Scientist: A lone tryptophan sits in the site our antibody Fv faces on its target, a DUF4288 domain-containing protein from Rhizobiaceae.

The target is: MQTAPTLTLYTYTTAANLGEARWNDRDRADQFFEDVESAKRDLLEVRDEIAEDDETGPTAICLERIETIPMTEAAILALLNDGVGAIVHRYEIIETIDVT

The starting binder is: VH: QVQLQESGPGLVAPSQSLSITCTVSGFSLTDRVVNWVRQPPGKGLEWLGMIDNNGDTAYNSALKSRLSISKDNSKSQVFLKMNSLHTDDTARYYCARQEFNDLLYWGQGTTLTVSS VL: DIVLTQSPASLSASVGETVTITCRASGNAKIFFAWYQQKQGKSPQLLVYSAADLEDGVPSRFSGSGSGTQYSLKINSLQPEDFGSYYCQHKEGEIFTFGGGTKLEIK

Predicted complex (target, then binder):
Amino acid sequence: MQTAPTLTLYTYTTAANLGEARWNDRDRADQFFEDVESAKRDLLEVRDEIAEDDETGPTAICLERIETIPMTEAAILALLNDGVGAIVHRYEIIETIDVT
Amino acid sequence: QVQLQESGPGLVAPSQSLSITCTVSGFSLTDRVVNWVRQPPGKGLEWLGMIDNNGDTAYNSALKSRLSISKDNSKSQVFLKMNSLHTDDTARYYCARQEFNDLLYWGQGTTLTVSS
Amino acid sequence: DIVLTQSPASLSASVGETVTITCRASGNAKIFFAWYQQKQGKSPQLLVYSAADLEDGVPSRFSGSGSGTQYSLKINSLQPEDFGSYYCQHKEGEIFTFGGGTKLEIK
């Protein structure tokens, strides 16, 4: 019987970078947050920096929520060997924030 | 309220081509991968292929030469095309939305009969 | 490519019995393994994901287990609504593969 916890984690990405293929790259260094407020705060700082610098940058940033599989030893090994996509059970874009 | 609904011709003659449309709602095709699966009468499930959010495709290797999957993001539609139909292609055809590692949401399927 | 050999192809059982369906993979399937239930006339529904984890709303009488090349679905204390077909499934990269299926019939 699995008693290991599932986790709800938050992250964000540009709308142009959406897609499950992004999660298959073990070497990608997305930052994850334990609560939506922390993720959104970080997102808004990035948005404000982009808006100041360049009209050719991304036009929207998506706030994302994931729910993991139970974080057993096997899940941890899958995370380490196959990337974050291996441990995602549910995925949702919870907000899209325009940069412009 | 994720929904998928297949529609197709129902009956097609051998050697002709098949086109089935999967109309989706409750999500955007720019965010999700859609897969096609078929089931011949009284038999098991056979994966056919997929189209990802960027429009890249992969196919069942045994059927690859006859299959083409495409989509129209603005119409929320995914298309399955299969050429050179045989009577063995008679089946119920499903589209399903992938949730990372699993096929979580399925349409009701549409029946294709290949008969003279 | 990994091939899945599912057994038995059909199974008769009574309400209240416990049954086990097996699926053998031709190579290491790791946690990328799932079980689906298909009731007659309906679309498949996910039961077990990541080899052993129950999808939300699935009764606890279902359990998945296995690793490497051998996987099992166990149904304790069968109920009338459990009769139908069951499929194992593996994902490798972008490719899904299904087992041949097990038809579970009331005895």

Colleague: Every effect rests on a model's assessment of the interface, so structures and outcomes alike are computed, not measured. Binder residues carry HC or LC for heavy or light chain, numbered sequentially along each; unprefixed residues are the target's. Each variant is made from the template, the best design so far.

Scientist: HC F100, in CDR-H3, nestles among E20, W23, G85, V88 and Y91, while framework LC Y49 rests against I69 and H89. What happens to affinity with HC F100W + LC Y49D?

Colleague: Predicted affinity falls sharply. The model cannot place this variant reliably, so no contacts explain it. Extra bulk or a carboxylate beside I69 could be responsible.

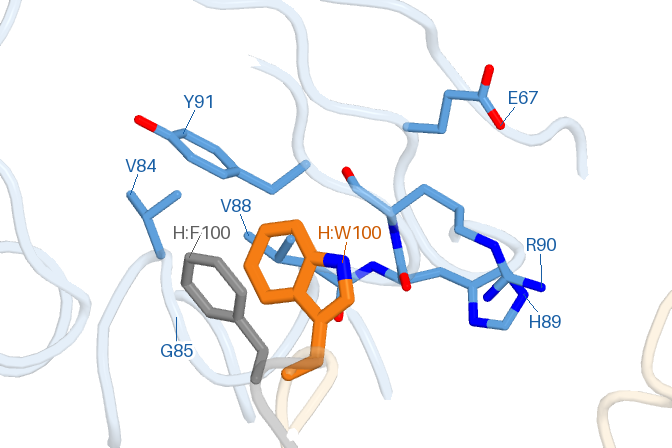
HC F100W is overlaid on the earlier pose near G85, V88 and Y91, with the old side chain gray, the new orange and target residues blue. Throughout, dashed lines are the polar contacts of just the one model drawn; only those that persist from model to model count as bonds in the text.

Scientist: Imagine HC F100Y + LC I31V, changing that same phenylalanine and a CDR-L1 residue touching A74 and A78. How would affinity compare?

Colleague: It is predicted to be far lower. The tyrosine keeps its neighbors but loses a backbone hydrogen bond to E20, and the valine only grazes the target. An awkward hydroxyl or thinner packing may be the cost.

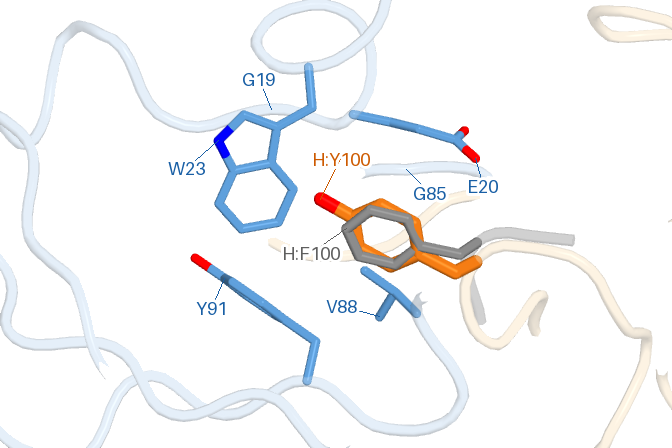
HC F100Y is shown with E20, W23, V88 and Y91.

Scientist: HC D31 in CDR-H1 touches I93, and LC D53 in CDR-L2 touches P70. Would HC D31Y + LC D53Y improve our hit?

Colleague: Yes, it is a predicted improvement and becomes the template. Both contacts persist, HC Y31 adds L18, LC Y53 adds Q2, and HC R32 gains a salt bridge with E20. Rings probably suit these nonpolar patches better than carboxylates, though neither mutation can take sole credit.

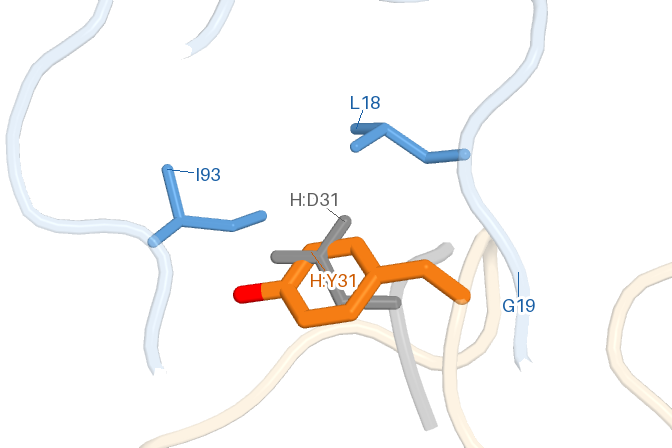
HC D31Y is shown with L18, G19 and I93.

Scientist: Suppose HC Y31G + LC Y53H replaces those rings against L18, I93, Q2 and P70. What happens to binding?

Colleague: Modelled binding decreases. Glycine makes a backbone hydrogen bond with E20 but gives up the packing, and histidine keeps only P70. LC K30 also loses its salt bridge with D82. The smaller residues probably cover too little surface.

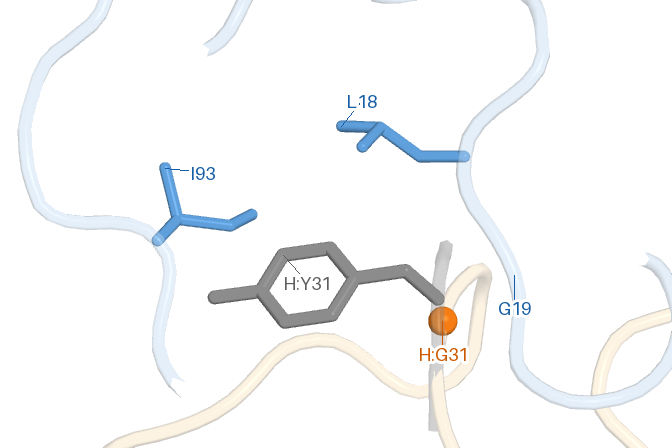
HC Y31G appears beside L18, G19 and I93.

Scientist: HC R32 pairs with E20 and bonds to the Y91 backbone; HC N101 bonds to the backbones of G85 and A86. Should HC R32T + HC N101R be avoided?

Colleague: Yes, predicted binding drops steeply. The pose shifts, threonine finds no lasting contact, and the new arginine retains only the G85 bond. Losing a charge pair while lengthening a backbone-facing residue plausibly unseats the binder.

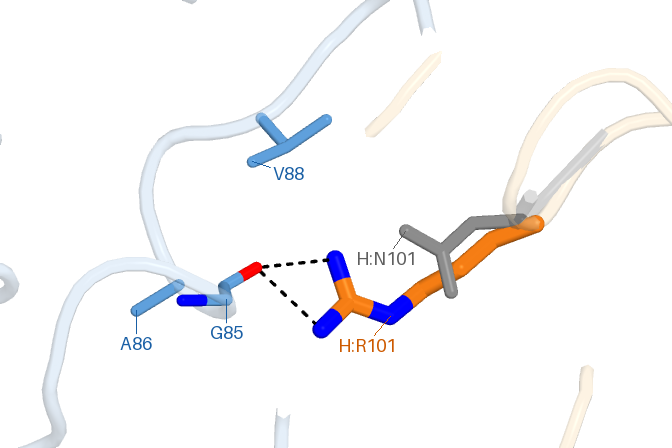
HC N101R is shown near G85, A86 and V88, with the old binder overlaid on the new pose.

Scientist: HC F100 still sits between W23 and Y91, and LC I31 touches A78. What happens to affinity with HC F100E + LC I31F?

Colleague: Computed affinity falls a long way. Glutamate hydrogen-bonds to W23 and touches V88 but loses E20, G85 and Y91, while LC F31 meets I69 and A78. A charge in that largely nonpolar pocket is a likely problem, though not an isolated one.

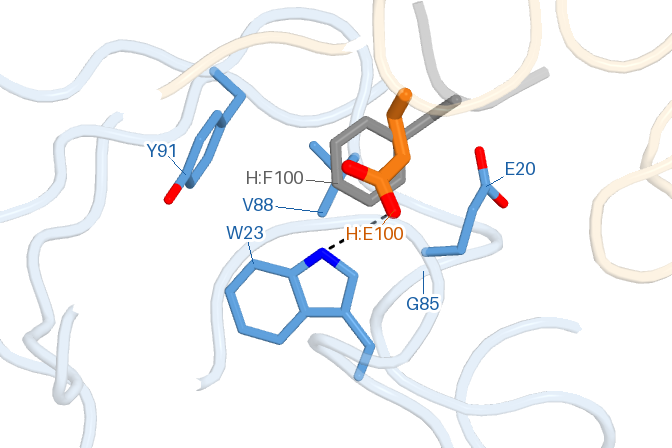
HC F100E is drawn among E20, W23, V88 and Y91.

Scientist: Imagine only HC F100V, at that same pocket. How would affinity compare?

Colleague: It is predicted to be higher, and this becomes the template. Valine keeps the backbone bond to E20 and the packing against W23, G85, V88 and Y91. HC Y31 gains contacts with G19, E20 and E64, although HC R32 loses its salt bridge. A compact hydrophobe may let the neighboring loop settle closer.

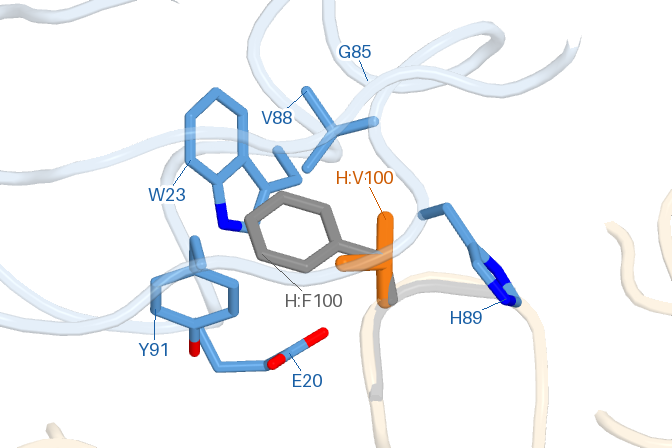
HC F100V is shown with E20, W23, G85, V88 and Y91.

Scientist: HC D102 merely brushes H89 and R90, whereas LC E55 hydrogen-bonds to the first and forms a salt bridge with the second. Would HC D102G + LC E55D improve our hit?

Colleague: No, it is a large predicted setback. Glycine has no stable contact, and LC D55 just skims H89. Aspartate keeps the charge but seems too short to reach R90; glycine might also loosen CDR-H3.

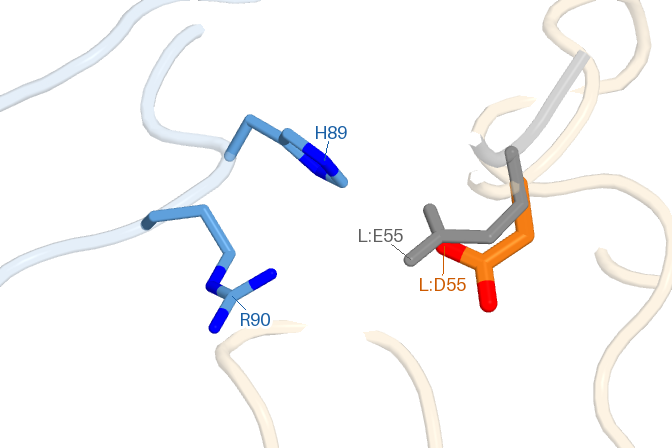
LC E55D appears beside H89 and R90.

Scientist: HC Y31 now lies against L18, G19, E64 and Y91 through I93, with hydrogen bonds to E20, E64 and I93. Suppose we introduce HC Y31W + HC D102G, again removing the aspartate near R90. What happens to binding?

Colleague: Predicted binding decreases greatly. Tryptophan keeps only the L18 and I93 packing, and glycine again holds nothing. The missing tyrosine hydroxyl may matter, but HC D102G has now featured in two large losses and could share the blame.

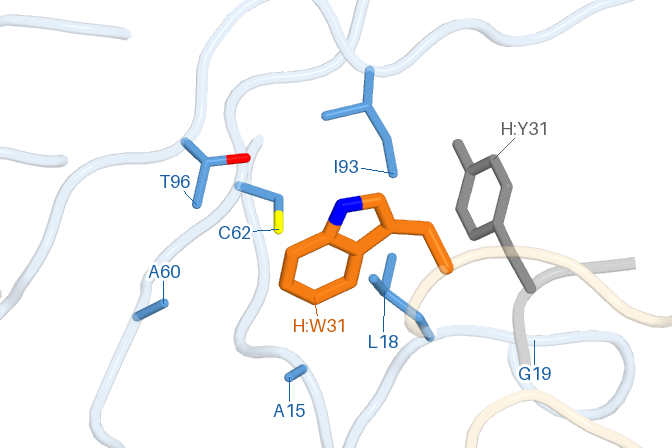
HC Y31W is shown with L18, G19, C62 and I93.

Scientist: HC V33 touches E20, and LC Y49 covers I69, P70 and H89. Should HC V33T + LC Y49L be avoided?

Colleague: No, it boosts predicted binding, and both mutations join the template. Threonine still touches E20, perhaps as a more agreeable polar neighbor. Leucine keeps only H89, but LC Y53 now reaches H89 too, and LC D56 forms a salt bridge with R90. The smaller residue may give CDR-L2 room to approach.

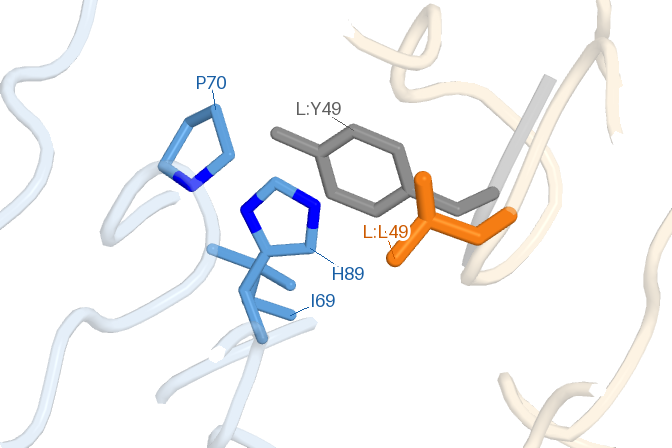
LC Y49L is drawn with I69, P70 and H89.

Scientist: LC E55 holds H89 and R90, while LC E94 in CDR-L3 hardly reaches N24. What happens to affinity with LC E55N + LC E94H?

Colleague: Modelled affinity falls. Histidine gains packing and a hydrogen bond with N24, but asparagine offers only a hydrogen bond to R90. The lost salt bridge probably outweighs the gain.

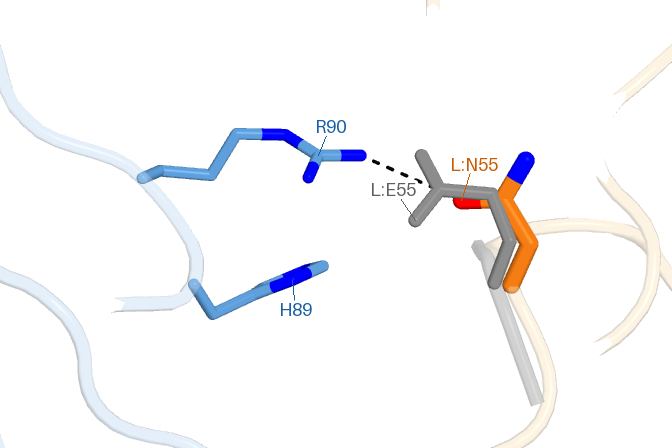
LC E55N is shown with H89 and R90.

Scientist: HC V100 occupies the W23 pocket, and LC K91 hydrogen-bonds to N24. How would a variant with HC V100S + LC K91T compare?

Colleague: Its expected affinity is much lower. Serine keeps the E20 bond and bonds to the V88 backbone, but loses W23, G85 and Y91; threonine lets go of N24. One new polar bond apparently cannot repay those combined losses.

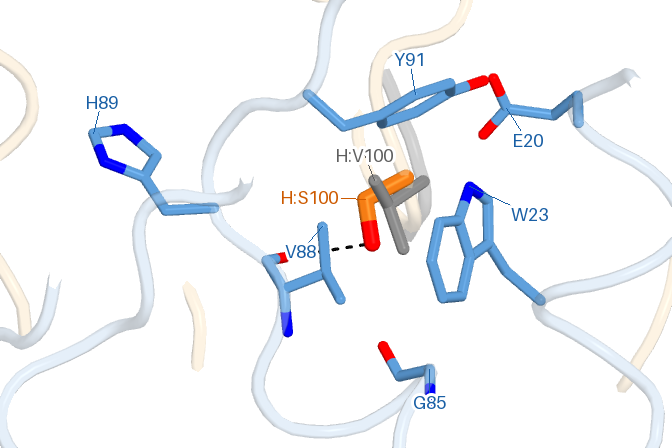
HC V100S appears among E20, W23, V88 and Y91.

Scientist: HC N53 in CDR-H2 touches G19 and bonds to the backbones of L18, E20 and A21. HC N101 bonds to that of G85. Would HC N53S + HC N101A improve our hit?

Colleague: No, the prediction is a setback. Serine makes only glancing contact, and alanine none that lasts. Asparagine's amide probably supplies the reach and bonding groups these exposed backbones need.

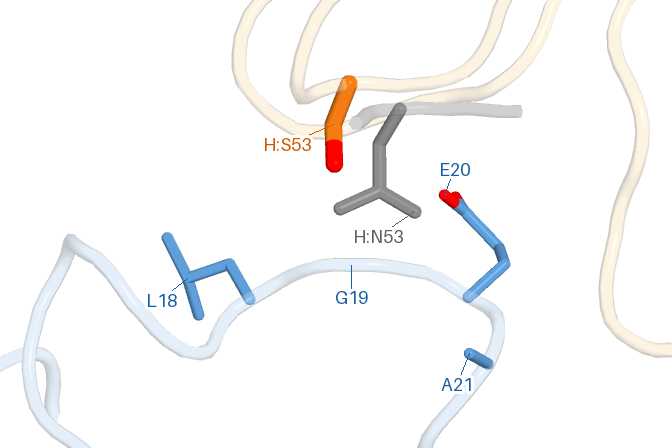
HC N53S is shown with L18, G19, E20 and A21.

Scientist: Suppose HC N53Y alone replaces that amide along L18 to A21. What happens to binding?

Colleague: Computed binding decreases sharply. Tyrosine lies against N17, L18 and G19 but keeps only the L18 hydrogen bond, and HC Y31 loses G19 and E20. The ring seems a poor substitute for the amide's bonds and may displace its neighbor.

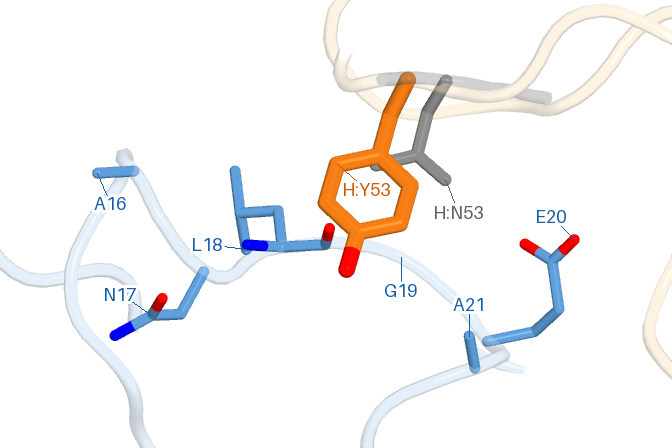
HC N53Y is drawn beside the target stretch from A16 to A21.

Scientist: With HC N101 bonded to G85 and LC K91 to N24, should HC N101S + LC K91L be avoided?

Colleague: Yes, predicted binding drops heavily. Both hydrogen bonds vanish, probably because serine is too short and leucine's side chain cannot donate one. Both variants replacing LC K91 fare very poorly, though neither isolates it.

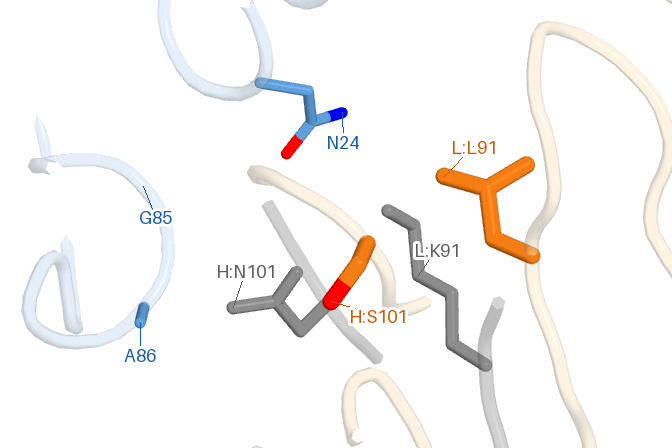
HC N101S + LC K91L is shown with N24, G85 and A86.

Scientist: HC T33 touches E20, and LC L49 touches H89. What happens to affinity with HC T33I + LC L49Y?

Colleague: Predicted affinity falls. Isoleucine adds A21 and the restored tyrosine regains I69 and P70, so local contacts don't explain it. HC Y31 loses G19 and E64, suggesting that added bulk may disturb the fit elsewhere.

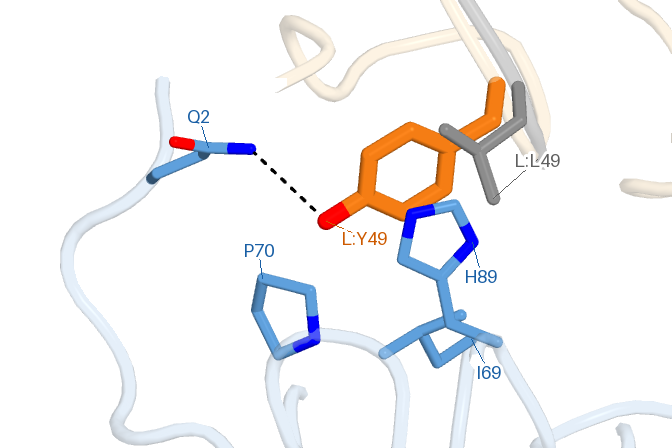
LC L49Y appears with Q2, I69, P70 and H89.

Scientist: Imagine HC Y31D + HC V100F, restoring the starting residues at the L18, E64 and I93 patch and the W23 pocket. How would affinity compare?

Colleague: It is modelled as lower than the template's. Phenylalanine matches valine's contacts, while aspartate keeps only the backbone bond with E20. Lost tyrosine packing probably contributes, but valine alone outdoes phenylalanine in the earlier comparison, so both mutations may count.

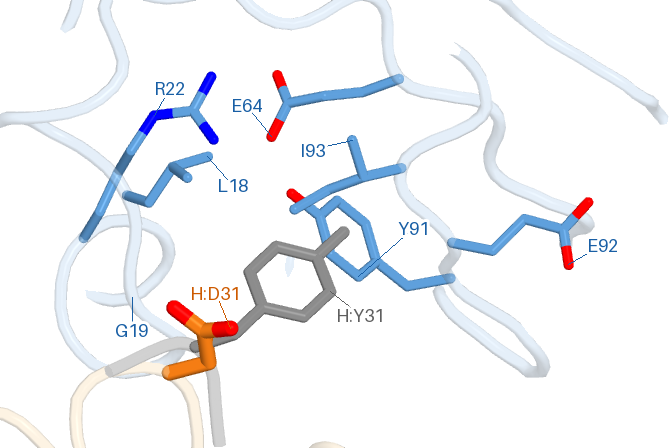
HC Y31D is shown with L18, G19, E64, Y91 and I93.

Scientist: HC E99 in CDR-H3 leans on R90. Would HC E99F improve our hit?

Colleague: No, it is a predicted setback. The ring touches both R90 and Y91, but HC Y31 loses G19 and E64. An acid probably complements R90 better, and the ring may nudge CDR-H1 aside.

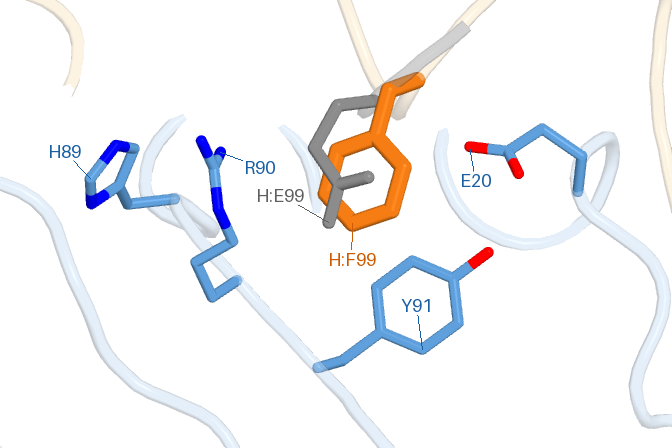
HC E99F is drawn with E20, H89, R90 and Y91.

Scientist: Which design comes out best overall?

Colleague: The one carrying HC D31Y + HC V33T + HC F100V + LC Y49L + LC D53Y. It is predicted to bind far better than the start, with a confidently modelled interface.

Its sequence is: VH: QVQLQESGPGLVAPSQSLSITCTVSGFSLTYRTVNWVRQPPGKGLEWLGMIDNNGDTAYNSALKSRLSISKDNSKSQVFLKMNSLHTDDTARYYCARQEVNDLLYWGQGTTLTVSS VL: DIVLTQSPASLSASVGETVTITCRASGNAKIFFAWYQQKQGKSPQLLVLSAAYLEDGVPSRFSGSGSGTQYSLKINSLQPEDFGSYYCQHKEGEIFTFGGGTKLEIK

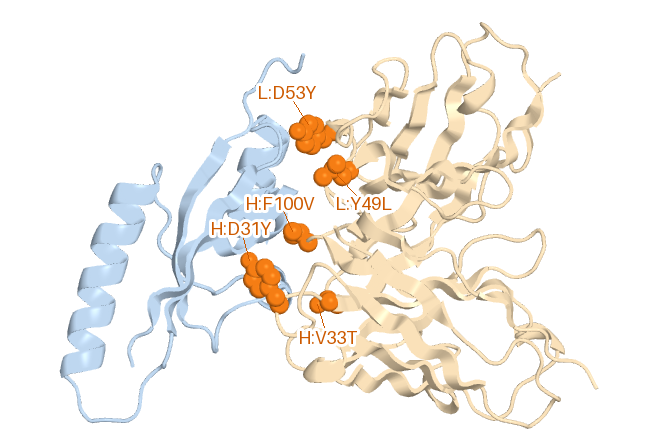
The whole final complex shows the target in pale blue and the binder in pale orange, with side chains that differ from the start as orange spheres.

Scientist: So what does this target want from a binder?

Colleague: The clearest predicted preferences, each isolated by a single mutation, are compact, nonpolar HC V100 in the W23 pocket, the amide of HC N53 along the L18 to A21 backbone, and acidic HC E99 beside R90. Each beats an aromatic ring in its place.

From paired mutations, and so less certainly, the predictions favor HC Y31 spanning L18, E64 and I93, and LC Y53 over P70, with modestly sized HC T33 and LC L49 nearby. They also favor the length and charge of LC E55 at R90, and hydrogen bond donors HC R32, HC N101 and LC K91 facing Y91, G85 and N24 respectively.

They argue against polar or oversized residues in the pocket, shortening side chains that reach polar partners, and possibly glycine in place of HC D102. Added bulk deserves caution too, since a local gain in contact often comes with a looser fit at HC Y31.